# Side-chain recognition between a minibinder and a phasin

The target is a phasin protein from Acetobacteraceae: MSRSPAADLAPLIKLLQAGVPPARAAAEFSRVLAIWTAELKDDGEQLQERLSGLAEQMTTGIEEMHEGIAEASDKGKPTLRRILATHEAVLDEVRKAQGAG

The starting design is a 78-residue minibinder: SLKDDLVERAKDALKFLKKLAKKSNKEFKERYKKIEKRYKKTVKGGDVEKDVKDLQSIIHDLIALAFILLLVEPEENN

Co-folded model of the target and the binder:
């Protein structure tokens, strides 16, 4: 029984709470992906299931973010755009990991 | 003013996250409620320098919560 994937994201969540920009968040997420890849090196099917689930969920979330940005006031858009940029940067890392495996 | 700008930035982020938190599990709903409570206290406030710092922290917490809500699949909530 391996570690919970949600628990592996706790350091990234703390970095986001500290205000790091999207590129720093993506770099931390890439480190998490390296951990998952190493842990699941003999179970590539489970790794790809995890990555596929994340990519699907993040794609849906990005669509919701675009809707939220369209509804936001001009003063509110920058925070929502930062959330969007963070998700896009992380999704890029997920897609890279999917292609590598 | 800077405080007023941050109040508006956080307000729209809270509004967006409320929709997501409604569909989420108990833990994430509680995280949302704690941030909302901090926001309301900070808007009432009194010390502008402290309120500005608190609002920036609130915005960062909202960014982090949004990431959780849009990325991490919640525990079973059926």
């Amino acid at each position: 029984m391996s570690r919970s994937p949600a628990a592996d994201l706790a350091p990234l969540i703390k970095l986001l709470q500290a205000g790091v920009p999207p590129a720093r968040a993506a770099a931390e997420f890439s480190r998490v992906l390296a951990i998952w890849t190493a842990e699941l090196k003999d179970d590539g099917e489970q790794l790809q299931e995890r990555l596929s689930g994340l990519a699907e969920q993040m794609t849906t979330g990005i669509e919701e973010m675009h809707e939220g940005i369209a509804e936001a006031s001009d003063k509110g858009k920058p925070t929502l755009r930062r959330i969007l940029a963070t998700h896009e940067a992380v999704l890029d890392e997920v897609r890279k990991a999917q292609g590598a495996g | 003013s800077l405080k007023d700008d941050l109040v508006e930035r956080a307000k729209d982020a809270l509004k967006f996250l409320k929709k997501l938190a409604k569909k989420s599990n108990k833990e994430f709903k509680e995280r949302y409620k704690k941030i909302e409570k901090r926001y309301k206290k900070t808007v009432k406030g009194g010390d502008v320098e402290k309120d500005v710092k608190d609002l920036q922290s609130i915005i960062h917490d909202l960014i982090a919560l949004a990431f959780i809500l849009l990325l991490v699949e919640p525990e079973e909530n059926n």

The site is mostly helical. Binder helix 3 lies along a hydrophobic surface that includes target L12, L16, M58, I83 and V90. Binder helix 1 meets a more polar region, around target E64, E71, K75 and the loop at A72 and S73.

All structures and effects on binding are computed, and none is measured. Each candidate mutates the best design so far and is compared with it.

## 1. L to V at position 70

Binder L70, in helix 3, rests against target G61 and M65. With valine, the candidate is far superior by the score, and the mutation is carried forward.

V70 touches target M58, G61 and H87 and makes a backbone hydrogen bond to Q57, while binder A13 and I59 reach target T79. The shorter side chain probably lets both helices settle closer.

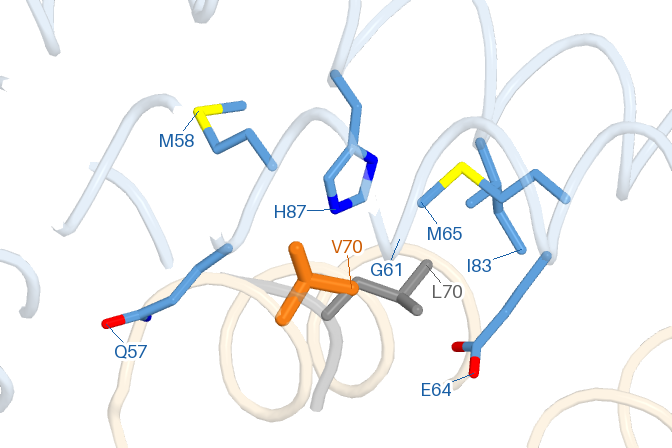
L to V at position 70 near target Q57, M58, G61, M65 and H87, with the old side chain gray, the new one orange and target residues blue. These views use one predicted model apiece and draw its polar contacts as dashes; the description keeps to bonds found in a majority of the models.

## 2. E to T at position 73

Binder E73 only grazes target Q57. Threonine is predicted to be tolerated, with no real change, and glutamate stays.

T73 makes the same marginal contact, which suggests that little depends on this side chain.

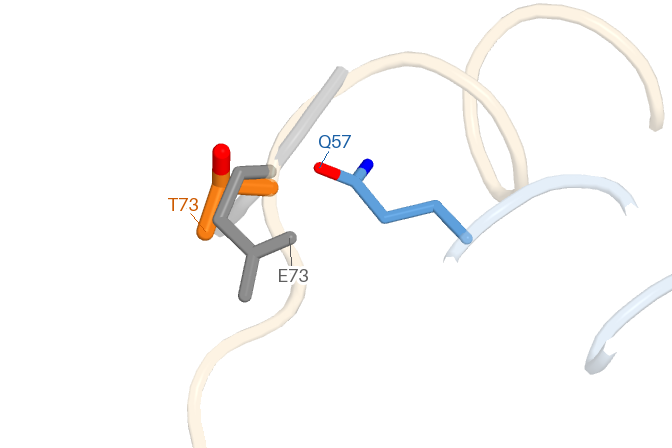
E to T at position 73, beside target Q57.

## 3. D to L at position 12

In helix 1, binder D12 touches target A72 and G76 and hydrogen-bonds to S73, including its backbone. The leucine candidate is much less likely to bind, by the model.

It has no reliable predicted placement. A leucine side chain cannot hydrogen-bond, so a polar anchor on the loop may be lost.

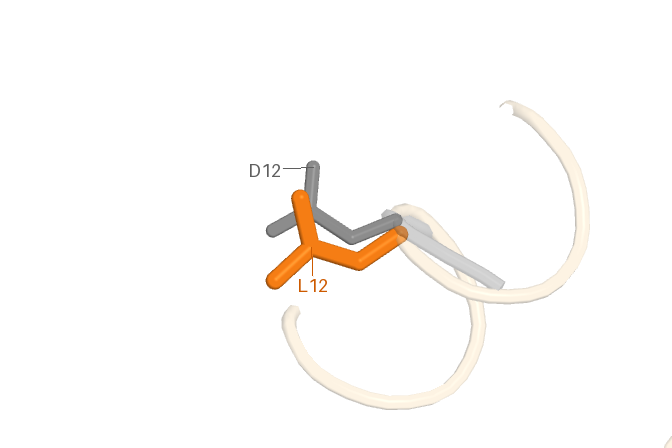
D to L at position 12, with the earlier binder superimposed on the new pose.

## 4. I to Y at position 63 and V to Y at position 70

Binder I63 lies against target R82 and I83, and binder V70 against target M58, G61 and H87. The pair of tyrosines is predicted to be very damaging.

Y63 keeps the same partners. Y70 trades target M58 for M65 and hydrogen-bonds to E64, while binder I59 and A64 lose target T79 and L16, respectively. Added bulk may prop the helix away, though neither mutation can be blamed separately.

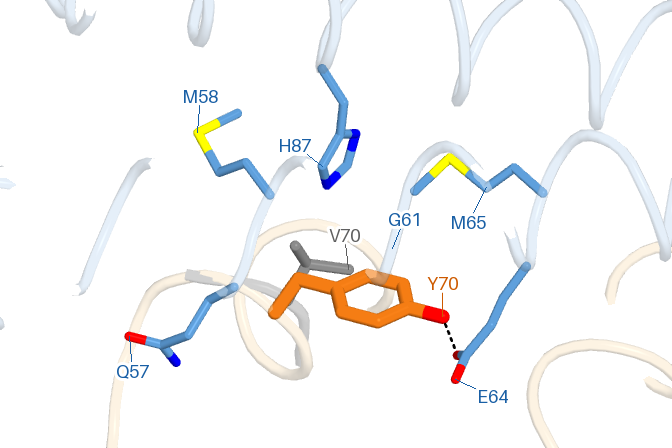
V to Y at position 70, among target M58, G61, E64, M65 and H87.

## 5. F to V at position 67

Binder F67 spans target L12, I13, L16, T86, H87 and V90. By the score, valine is far inferior.

V67 retains only target L16, T86 and H87. Contacts with target T79 and R82 also disappear, despite gains elsewhere at K75 and H87. Valine plausibly underfills the hydrophobic patch, at least in this sequence context.

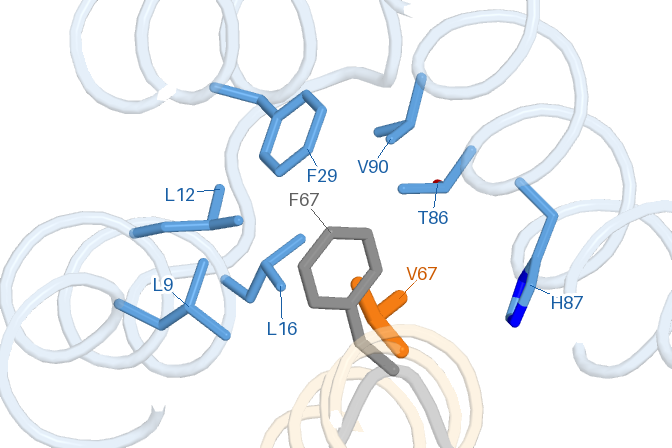
F to V at position 67, with target L12, L16, T86, H87 and V90.

## 6. K to R at position 23 and F to V at position 67

Binder K23 forms a salt bridge with target E64, and binder F67 covers the patch around target L16. This candidate is about level by the score and is not adopted.

R23 keeps the bridge, V67 has the same reduced contacts as before, and binder L71 reaches target V90. Arginine appears to offset the cost of valine, but the contacts do not clearly explain how.

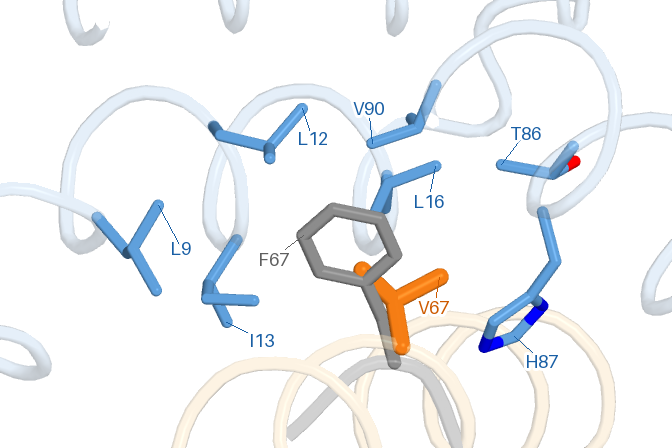
F to V at position 67 in the double mutant, with target L12, I13, L16, H87 and V90.

## 7. D to F at position 5

Binder D5 makes a salt bridge with target K75. Phenylalanine here is predicted to be highly damaging.

The model cannot place this binder with confidence. A likely reason is that a nonpolar ring suits this charged edge poorly.

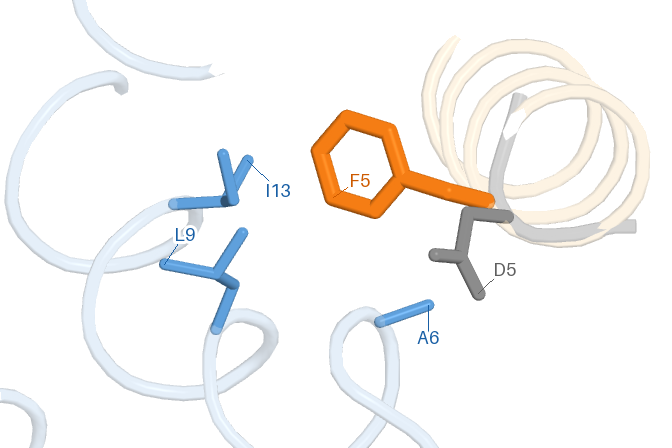
D to F at position 5, with the earlier binder overlaid on the new pose near target A6, L9 and I13.

## 8. L to K at position 20

Binder L20 has only a glancing contact with target E64. By the model, lysine makes the design far less likely to bind.

K20 forms a salt bridge with target E64, but binder K23 loses its own, and binder V70 loses its backbone bond to target Q57. One bridge merely replaces another, perhaps at a cost to the binder's internal packing.

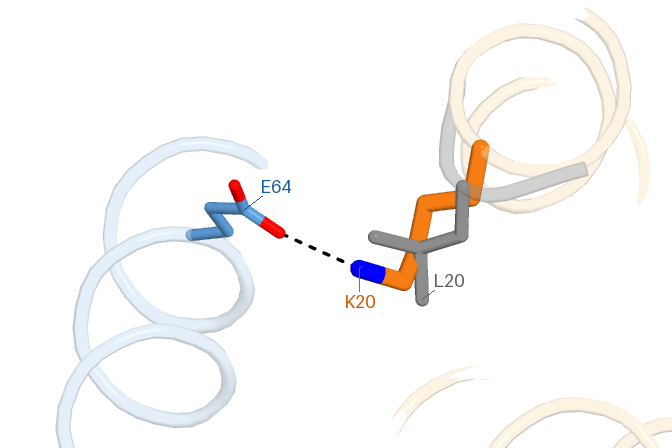
L to K at position 20, beside target E64.

## 9. A to L at position 66

The methyl group of binder A66 sits against target I83. The leucine candidate is far inferior by the score.

L66 adds target M65 and H87, yet binder A13 and I59 leave target T79, and binder V70 leaves target G61. Leucine seems to act as a wedge where alanine permits close approach.

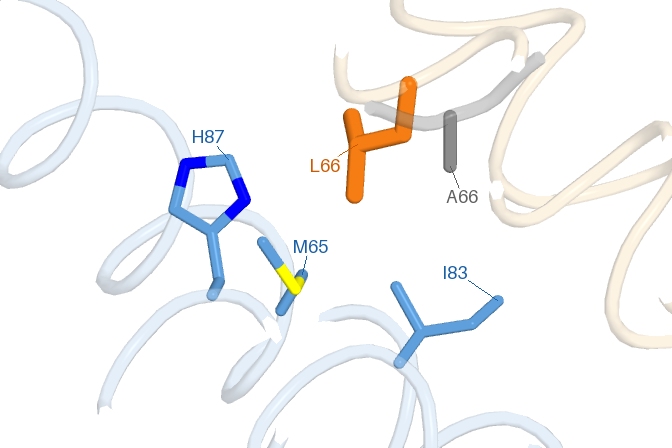
A to L at position 66, with target M65, I83 and H87.

## 10. A to Y at position 13

Binder A13 touches target T79. The mutation to tyrosine is predicted to be severely damaging.

No dependable bound arrangement emerges. The space between the helices is probably too narrow for an aromatic ring.

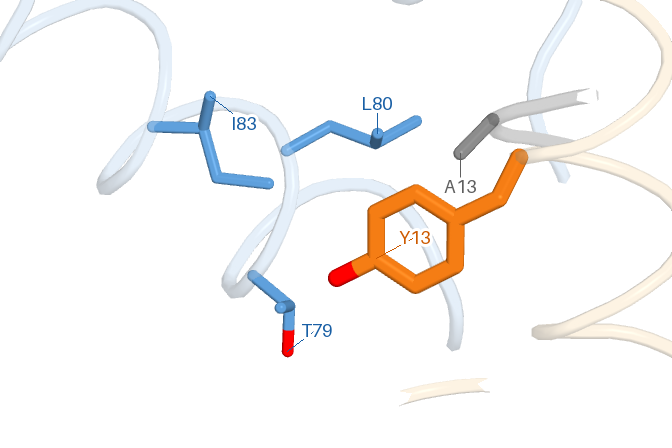
A to Y at position 13, with target T79, L80 and I83.

## 11. F to H at position 16

Binder F16 nestles against target E64, M65 and L80. With histidine, the design is much less likely to bind, by the model.

Its placement is uncertain. Histidine is smaller and more polar, so it presumably complements methionine and leucine less well.

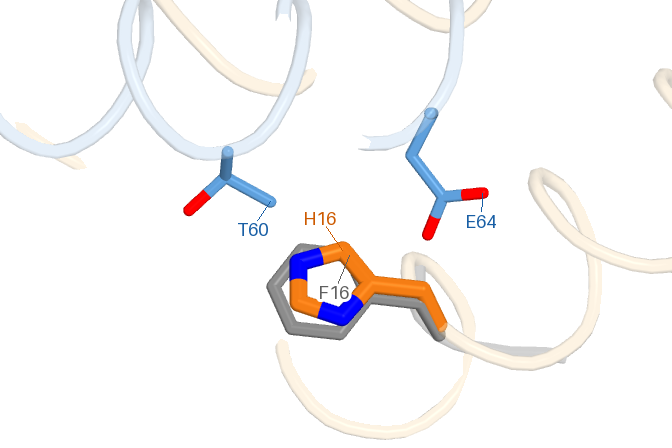
F to H at position 16, with the earlier binder overlaid on the new pose near target T60 and E64.

## 12. L to F at position 62

Binder L62 just brushes target I83. Phenylalanine is far inferior by the score.

F62 finds no consistent partner, binder I59 loses target T79, and the backbone bond from binder V70 to target Q57 goes. The effect may be indirect, through altered packing within the binder.

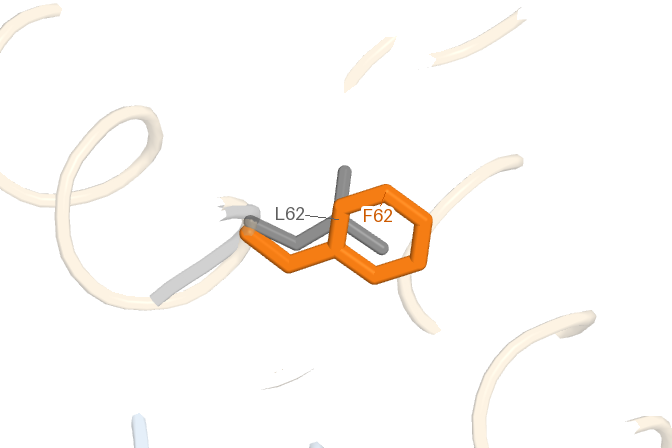
L to F at position 62, with no target residue near enough to be drawn.

## 13. V to M at position 70

Binder V70 contacts target M58, G61 and H87, with a backbone bond to Q57. Methionine is predicted to be strongly damaging.

M70 gives up target Q57 and M58 and touches M65, as leucine and tyrosine do. The pattern suggests that longer side chains fit this spot poorly.

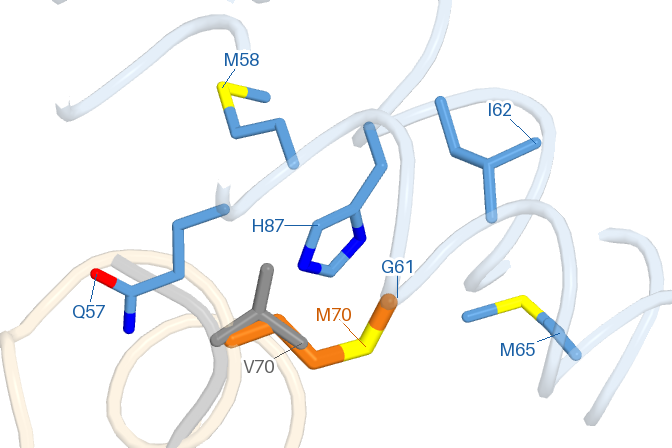
V to M at position 70, among target Q57, M58, G61, M65 and H87.

## 14. L to V at position 71

Binder L71 meets target F29, L54 and M58 and makes a backbone hydrogen bond to Q57. The valine candidate is more likely to bind, by the model, and becomes the best design so far.

V71 keeps all these partners except F29. No new contact explains the gain, although a compact side chain may be easier to accommodate.

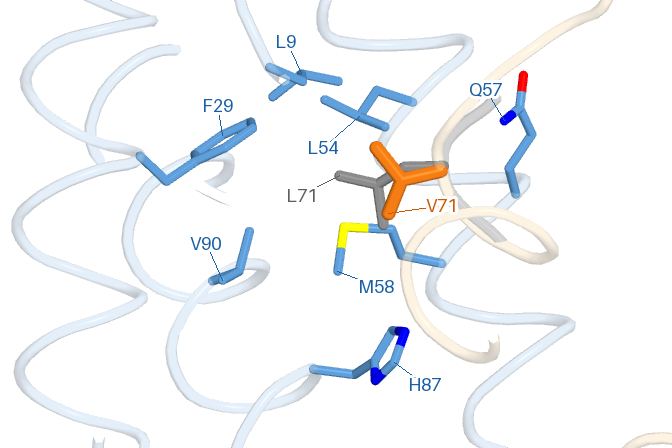
L to V at position 71, with target F29, L54, Q57 and M58.

## 15. I to Y at position 63 and A to I at position 64

Binder I63 touches target R82 and I83, while binder A64 touches target L16 and Q17. By the score, the double mutant is far inferior.

Y63 adds target P22 and a hydrogen bond to T86, and I64 exchanges target Q17 for G19. Meanwhile binder R9 loses target P78, and binder A13 and I59 lose target T79. The larger residues may tilt the binder, but their separate effects are unknown.

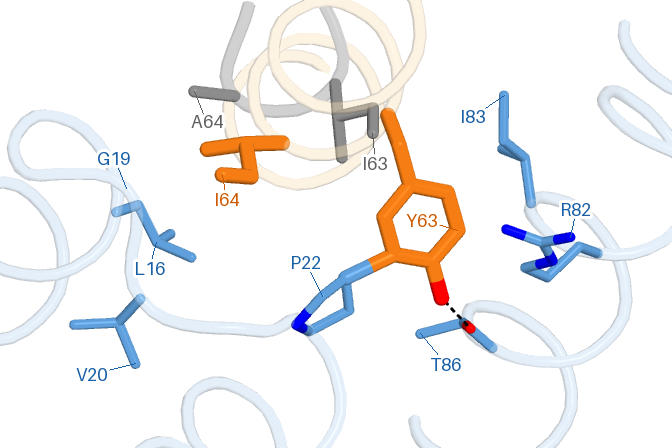
I to Y at position 63 and A to I at position 64, with target L16, G19, P22, R82, I83 and T86.

## 16. D to W at position 12 and E to L at position 75

Binder D12 engages target A72, S73 and G76, whereas binder E75 has no stable partner. Together the mutations are predicted to be advantageous, and both are kept.

W12 retains those partners, including a hydrogen bond to target S73, and adds E71. L75 reaches target A6, W36 and R50. Binder E8 gains a hydrogen bond to target S73, and binder F67 and V72 gain target L9, although binder V70 loses target Q57 and G61.

Unlike leucine at position 12, tryptophan offers a side-chain hydrogen-bond donor, while L75 may extend the hydrophobic interface. Either mutation, or both, could account for the gain.

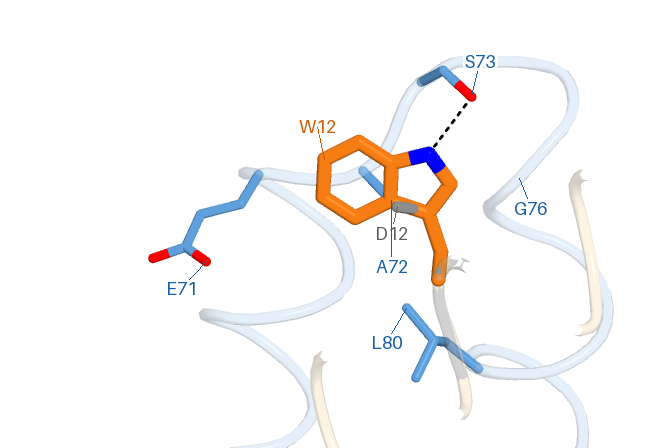
D to W at position 12, with target E71, A72, S73, G76 and L80.

## The final design and the target's preferences

Candidate 16 is the best overall. It carries W12, V70, V71 and L75, has a confidently predicted interface, and is far superior to the start by the score.

Its sequence is: SLKDDLVERAKWALKFLKKLAKKSNKEFKERYKKIEKRYKKTVKGGDVEKDVKDLQSIIHDLIALAFILVVVEPLENN

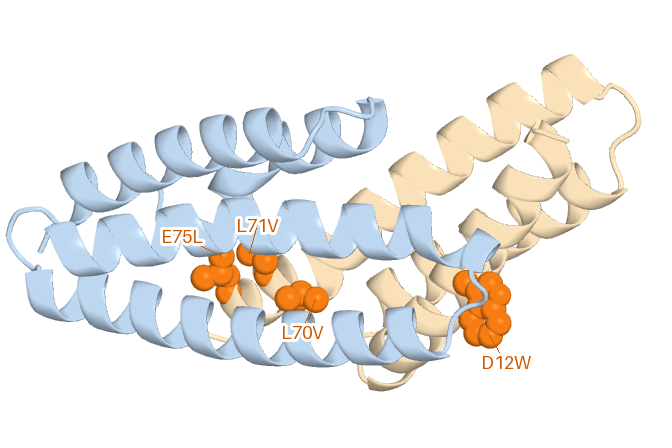
The final complex, with the target pale blue, the binder pale orange and side chains that differ from the start as orange spheres.

On binder helix 3, the predictions favor a closely fitted hydrophobic face. Valine is preferred at 70 above all, and also at 71, both beside target M58. Phenylalanine suits the broad patch facing position 67, although valine is tolerated there alongside binder R23.

On helix 1, they favor phenylalanine at 16, aspartate over phenylalanine at 5, and a residue at 12 that can hydrogen-bond to target S73. Tryptophan at 12 and leucine at 75 are supported only as a pair.

The predictions argue against added bulk at binder positions 13, 62, 66 and 70, enlarging 63 together with 64, and lysine at 20. Several disfavored candidates gain local contacts while losing those with target T79, so a mutation is best judged by how the whole binder sits.